The target was an HTH arsR-type domain-containing protein.

Target sequence: MAGDTPETDADERVFKALASSTRRRILDTLAASSRTTGELCAAFPDLDRTTVLQHLRVLERADLVTGRRVGRERHLSLAPLPIKRIHDRWIASYTRAAVDLLDRLDS

Starting minibinder sequence: SEKIRQLEELIASLDDAIEFQASFERILLRAYKREAPTNGRAAALYKKDKKEFKEAGDLFHRKKRRAQRLRREAIAAAQ

Predicted structure:
């Protein structure tokens, strides 16, 4: 089964998580500072709490967000390494494909 | 024509790539900058990756300009 290696499956989860503009906004917020779940929900008043939590679950499954319980609060933090790994892989592959297509069309 | 269509699709794809690149850059640099005052590794990554992100963005903009030029030329040649 193609794409079933652990690294490839993890990278695909990161790509899918980053495809949503809402999830990228959440990551941008957490990049600035860690937040409690309540603080994060407050930062997105156009979304109900359930919707924010669904996005967080996707982000946590992609290892882009980690949560720690401190008392009654859950503190959320960005994990930047998976984003950096995907960026490096994606840039190299996409650039090669774009150059190849332009070269074919330029002849 | 097929050439014009492929160039239009590529230009649209490069626009998407530029937006994704900007998002990656903003998120990562913000996270590094937050850690940098107390983490020398994060400070080093900020400097290194900022340069790499700029170079990647400049590359995508150059490719978009090339695609746009080729599209204009293909349209002119078809008239």
């Amino acid at each position: 089964m193609a794409g079933d290696t652990p690294e490839t499956d993890a990278d695909e989860r990161v790509f899918k998580a980053l495809a949503s503009s809402t999830r990228r906004r959440i990551l941008d917020t957490l990049a600035a500072s860690s937040r409690t779940t309540g603080e994060l929900c407050a930062a997105f008043p156009d979304l109900d709490r359930t919707t924010v939590l669904q996005h967080l679950r996707v982000l946590e499954r992609a290892d882009l967000v980690t949560g720690r319980r401190v008392g009654r609060e859950r503190h959320l933090s960005l994990a930047p390494l998976p984003i950096k790994r995907i960026h490096d892989r994606w840039i190299a592959s996409y650039t090669r494909a774009a150059v190849d297509l332009l070269d074919r069309l330029d002849s | 024509s097929e050439k014009i269509r492929q160039l239009e699709e590529l230009i649209a794809s490069l626009d998407d790539a530029i937006e994704f690149q900007a998002s990656f850059e903003r998120i990562l640099l913000r996270a590094y900058k937050r850690e940098a005052p107390t983490n020398g590794r994060a400070a080093a990554l900020y400097k290194k990756d900022k340069k790499e992100f700029k170079e990647a963005g400049d590359l995508f903009h150059r490719k978009k300009r090339r695609a746009q030029r080729l599209r204009r030329e293909a349209i002119a040649a078809a008239q």

All structures and effects on binding described here were predicted computationally, and none was measured in the laboratory.

According to the model, L28N greatly weakened the interface relative to the starting design, which served as the first reference. This leucine, on helix 1 of the binder, had rested against target P80, I83 and K84. The mutant could not be placed reliably, probably because a polar amide suited this largely nonpolar patch poorly.

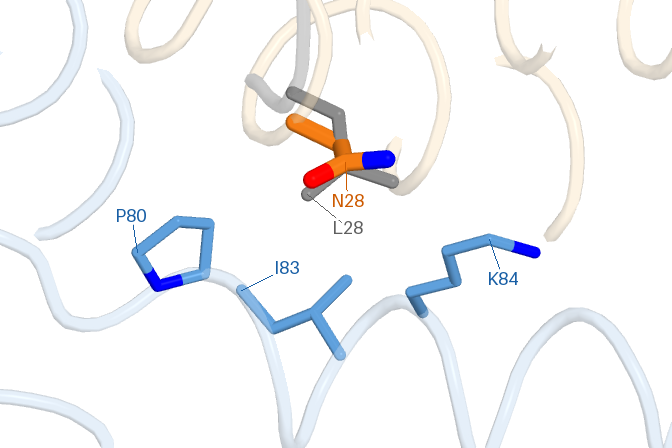
L28N beside target P80, I83 and K84, with the old side chain gray, the new one orange and target residues blue. Throughout, dashed lines are the polar contacts of just the one model drawn; the text follows the consensus of the predictions, so the two can differ.

The binder with F60Y was predicted to underperform the reference. The helix 2 phenylalanine had contacted target W90, I91 and Y94. The added hydroxyl may have been costly to bury there, although the mutant's binding geometry was too uncertain to confirm this.

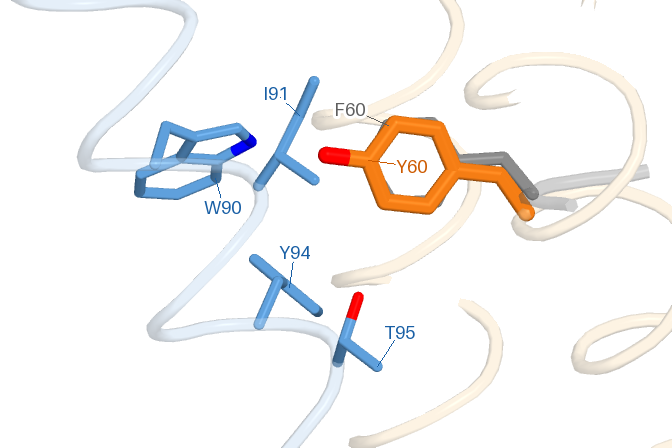
F60Y beside target W90, I91, Y94 and T95.

Predicted affinity for the Q6W mutant fell sharply. The helix 1 glutamine had lain against target L105. No dependable complex emerged, so crowding by the bulky indole remained only a possible explanation.

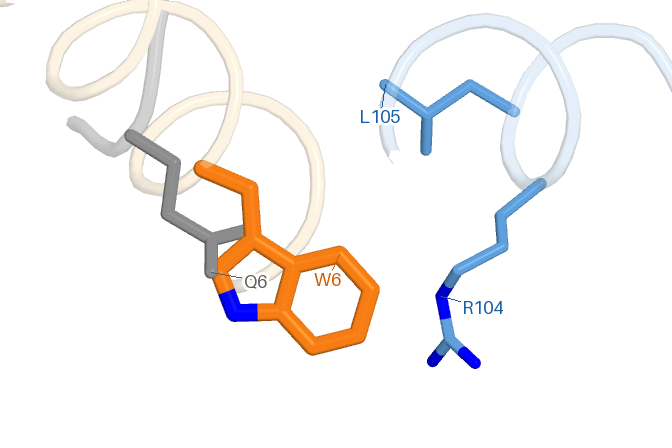
Q6W near target R104 and L105.

Introducing R34Y was expected to make binding much weaker. The helix 1 arginine had reached target A32 and S33, where a helix gives way to a loop. A rigid ring may have followed this surface less readily, but the mutant's placement was unresolved.

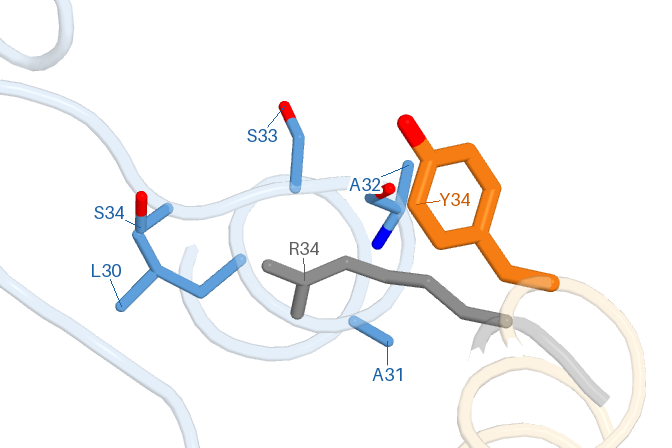
R34Y alongside target residues L30 to S34.

A31Y seemed to enhance affinity in the model and became the reference. The helix 1 alanine had only grazed target A31, L78 and P80, whereas tyrosine packed against them, apparently filling vacant space. Binder R34 also gained a hydrogen bond to the backbone of target L30.

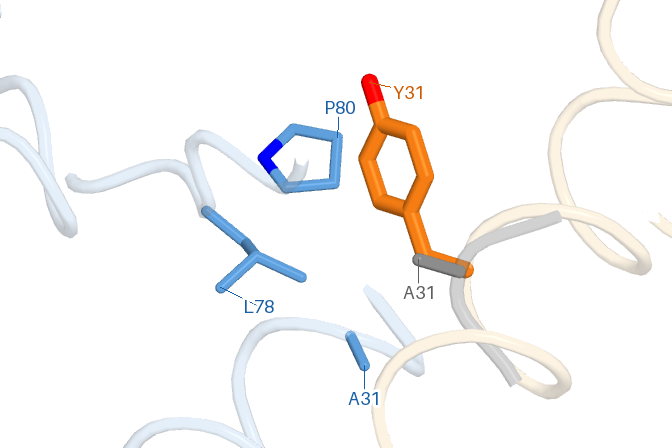
A31Y with target A31, L78 and P80.

The pair I27Q/F53I was evaluated next and gave a far looser predicted binder than the reference. On helix 1, I27 had contacted target R24, L27, D28 and L78, while F53 on helix 2 had met target H87. Either burying an amide or removing a ring could have been responsible, and no reliable structure was available to distinguish them.

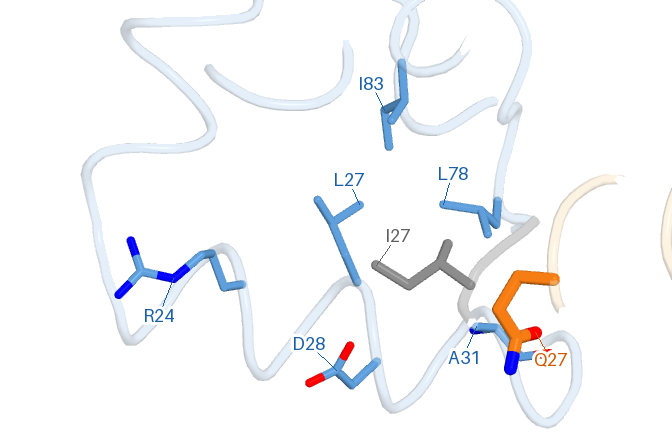
I27Q among target R24, L27, D28 and L78.

The model indicated that L10R/E52Q weakened the interface. On helix 1, arginine kept no stable contact where leucine had met target A98, L101 and L102. On helix 2, glutamine gave up the salt bridge to target K84 and merely brushed target H87. Binder L14, A17 and R66 also lost packing contacts. Placing a charge at a hydrophobic patch was a plausible cause, but neither replacement was tested alone.

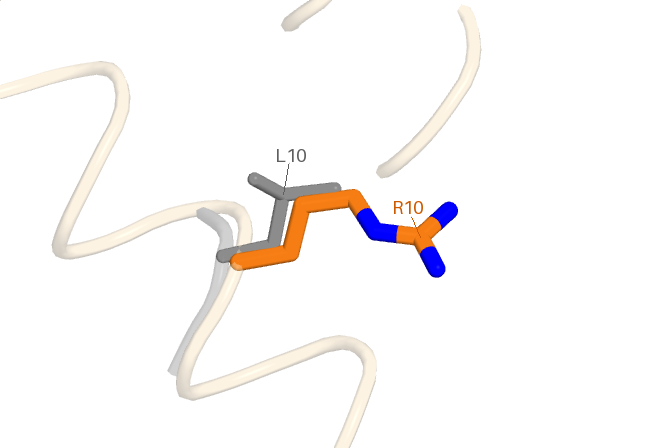
L10R with the previous binder superimposed on the new pose and no target residue near enough to draw.

The binder carrying F60L matched the reference in the prediction and was not retained. Leucine only skimmed target I91 and T95, whereas phenylalanine had packed against W90, I91 and Y94. The aromatic ring therefore appeared dispensable, which the contacts alone would not have suggested.

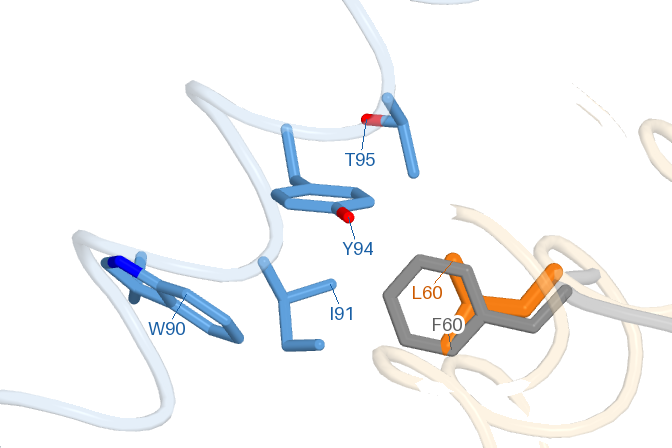
F60L beside target W90, I91, Y94 and T95.

Computed affinity dropped steeply for Y31V. Valine still touched target A31 but no longer reached L78 or P80, consistent with a need for a larger side chain. Elsewhere, binder S13 lost a hydrogen bond to target Y94, and binder F20 and I27 lost contact with target L18 and R24, respectively.

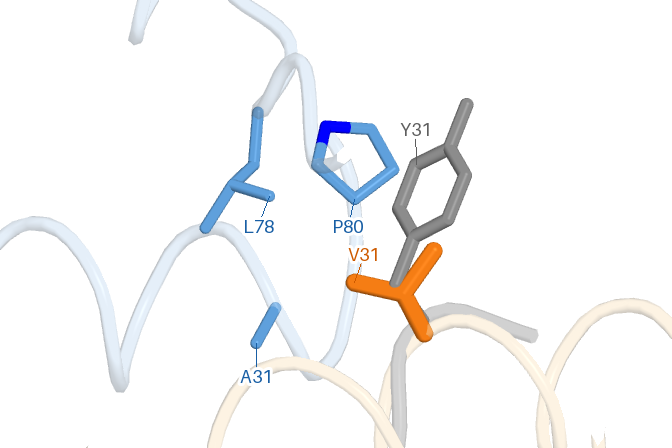
Y31V with target A31, L78 and P80.

Adding F24L was predicted to tighten binding, and it joined A31Y in the reference. This helix 1 position kept its contacts with target L18, I83 and H87 while losing I86. The smaller side chain may have fitted more comfortably, although the contacts did not themselves explain the gain.

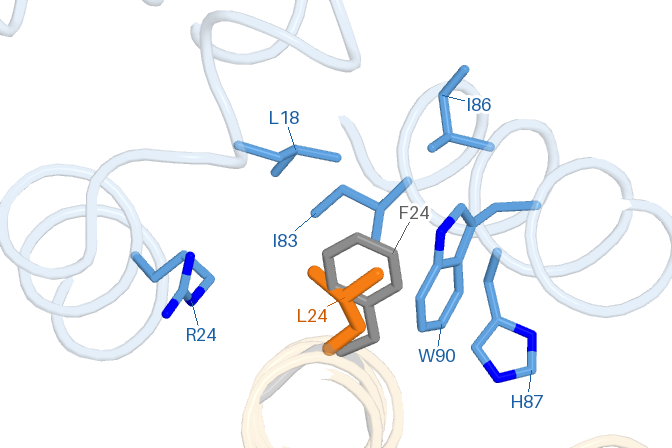
F24L among target L18, I83, I86 and H87.

E52K appeared to leave modelled affinity intact and was not carried forward. Glutamate had formed a salt bridge with target K84 while lying near the like-charged D88. Lysine reversed this arrangement, pairing with D88 and lying near K84, so attraction and repulsion probably remained in similar balance.

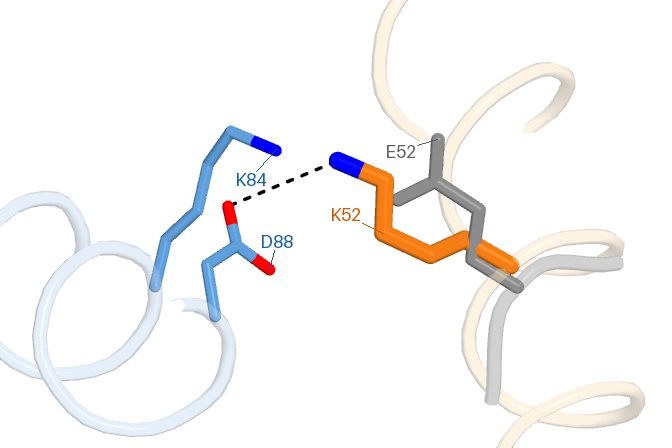
E52K near target K84 and D88.

Evaluation of F20N yielded a much looser predicted binder than the reference. The helix 1 phenylalanine had spanned target F15, L18, R24 and W90, of which asparagine retained only W90. The large nonpolar ring was presumably needed to bridge these separate parts of the target.

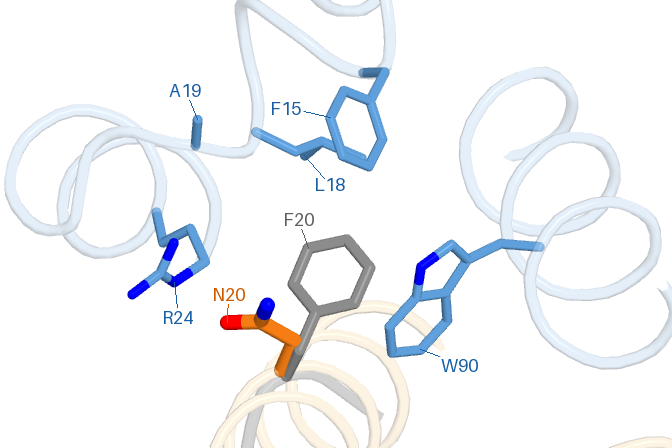
F20N among target F15, L18, R24 and W90.

In the model, Y31P severely weakened the interface. It removed the ring that had covered target A31, L78 and P80, and the mutant had no trustworthy bound arrangement. Proline, which lacks a backbone amide hydrogen, may also have disrupted helix 1.

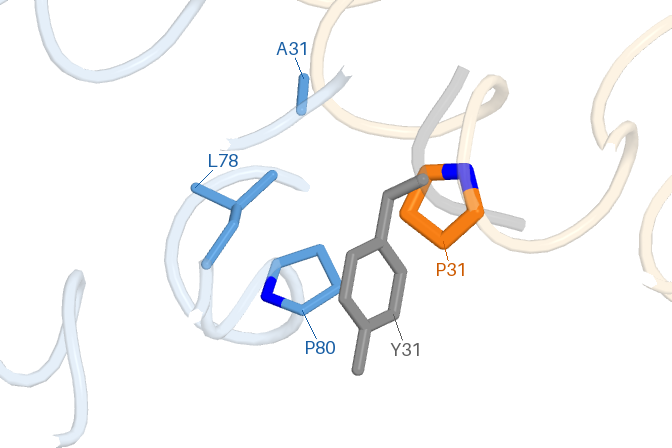
Y31P with target A31, L78 and P80.

The Y32V mutant fell short of the reference in predicted binding. The helix 1 tyrosine had leaned on target P80, which valine seemed too short to reach. Binder I27 gained contact with target I83, but binder L28 lost it, and binder L24 lost target H87.

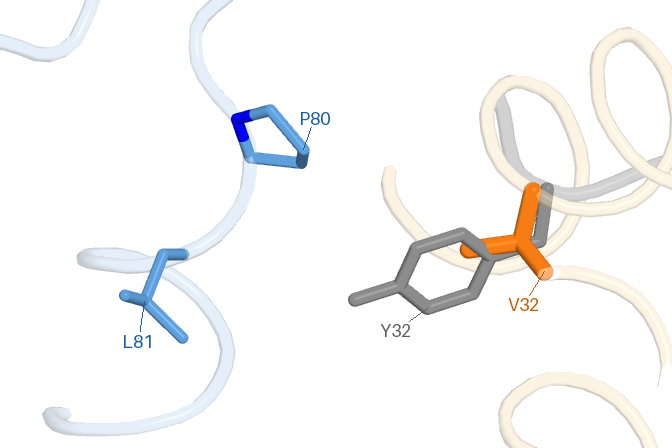
Y32V near target P80 and L81.

Predicted affinity rose with K63L, which was added to the reference. The helix 2 lysine had lain against target V99 and L102, while leucine contacted only L102. Since no contact was gained, the benefit may have come from removing a charge from a hydrophobic surface.

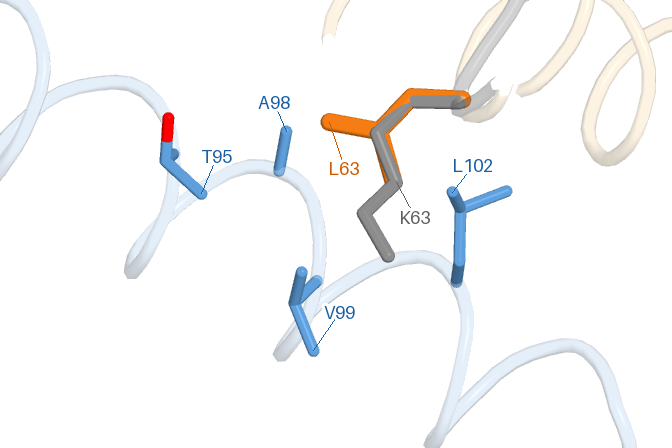
K63L beside target T95, A98, V99 and L102.

Introducing L28V/F60L was expected to make binding tighter, and both replacements entered the reference. V28 kept only target I83, and L60 kept target I91 and Y94 but not W90. Meanwhile, binder Q21 gained packing against target H87 and W90, and binder L63 against target T95. The smaller side chains may have let their neighbours settle closer. F60L alone had been neutral in an earlier background, so neither replacement could be credited separately here.

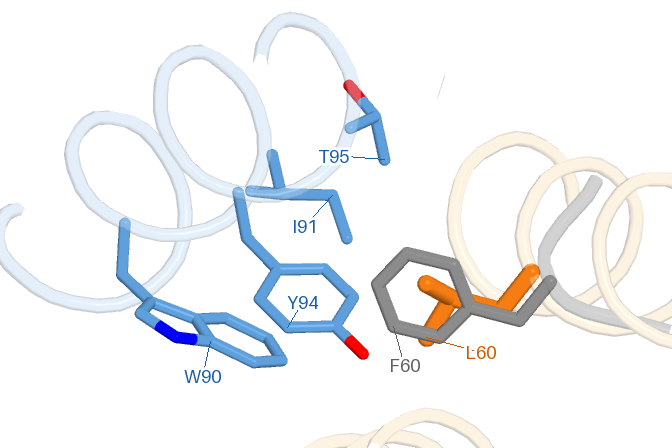
F60L in the double mutant, beside target W90, I91, Y94 and T95.

L10W seemed to diminish computed affinity, leaving the reference unchanged. Tryptophan retained target L102 but lost L101, and binder K3 and Q6 detached from target L105. New contacts formed elsewhere with target I91 and A92, suggesting that the bulky ring had shifted the binder.

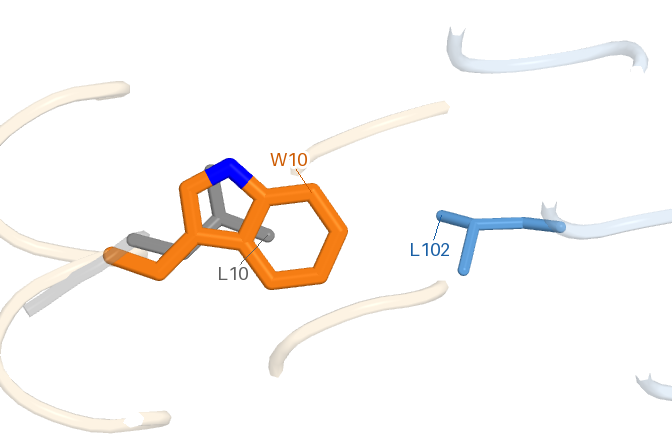
L10W near target L102, with the previous binder superimposed on the new pose.

The best design overall carried F24L/L28V/A31Y/F60L/K63L. It had a confidently modelled interface and ranked far above the starting design in predicted binding.

Final sequence: SEKIRQLEELIASLDDAIEFQASLERIVLRYYKREAPTNGRAAALYKKDKKEFKEAGDLLHRLKRRAQRLRREAIAAAQ

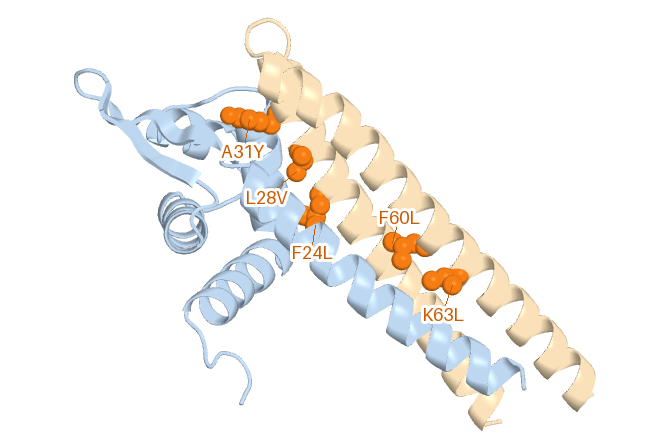
The final complex, with the target pale blue, the binder pale orange and side chains differing from the start as orange spheres.

Taken together, the predictions favored a largely hydrophobic face spread over both binder helices. Aromatic residues were preferred at binder position 20, against target F15, L18, R24 and W90, and at positions 31 and 32, around target P80. Elsewhere, moderate aliphatic side chains served well: leucine at 24 and valine at 28 against target I83, leucine at 10 and 63 against target L102, and leucine at 60 against target I91 and Y94. Binder I27 and F53 were best retained, although they were only replaced together.

Polar residues bordered this face. Binder Q6 and R34 were preferred to the aromatic alternatives tried, with R34 hydrogen bonding to the target backbone, while position 52 accepted either charge. Salt bridges from binder R26 and R30 to target D28, binder D49 to target K84, and binder R66 to target D103 and D106 were present but never probed directly. The predictions disfavored polar groups at binder positions 20, 28 and 60, tryptophan at 6 or 10, short side chains at 31 or 32, and proline at 31.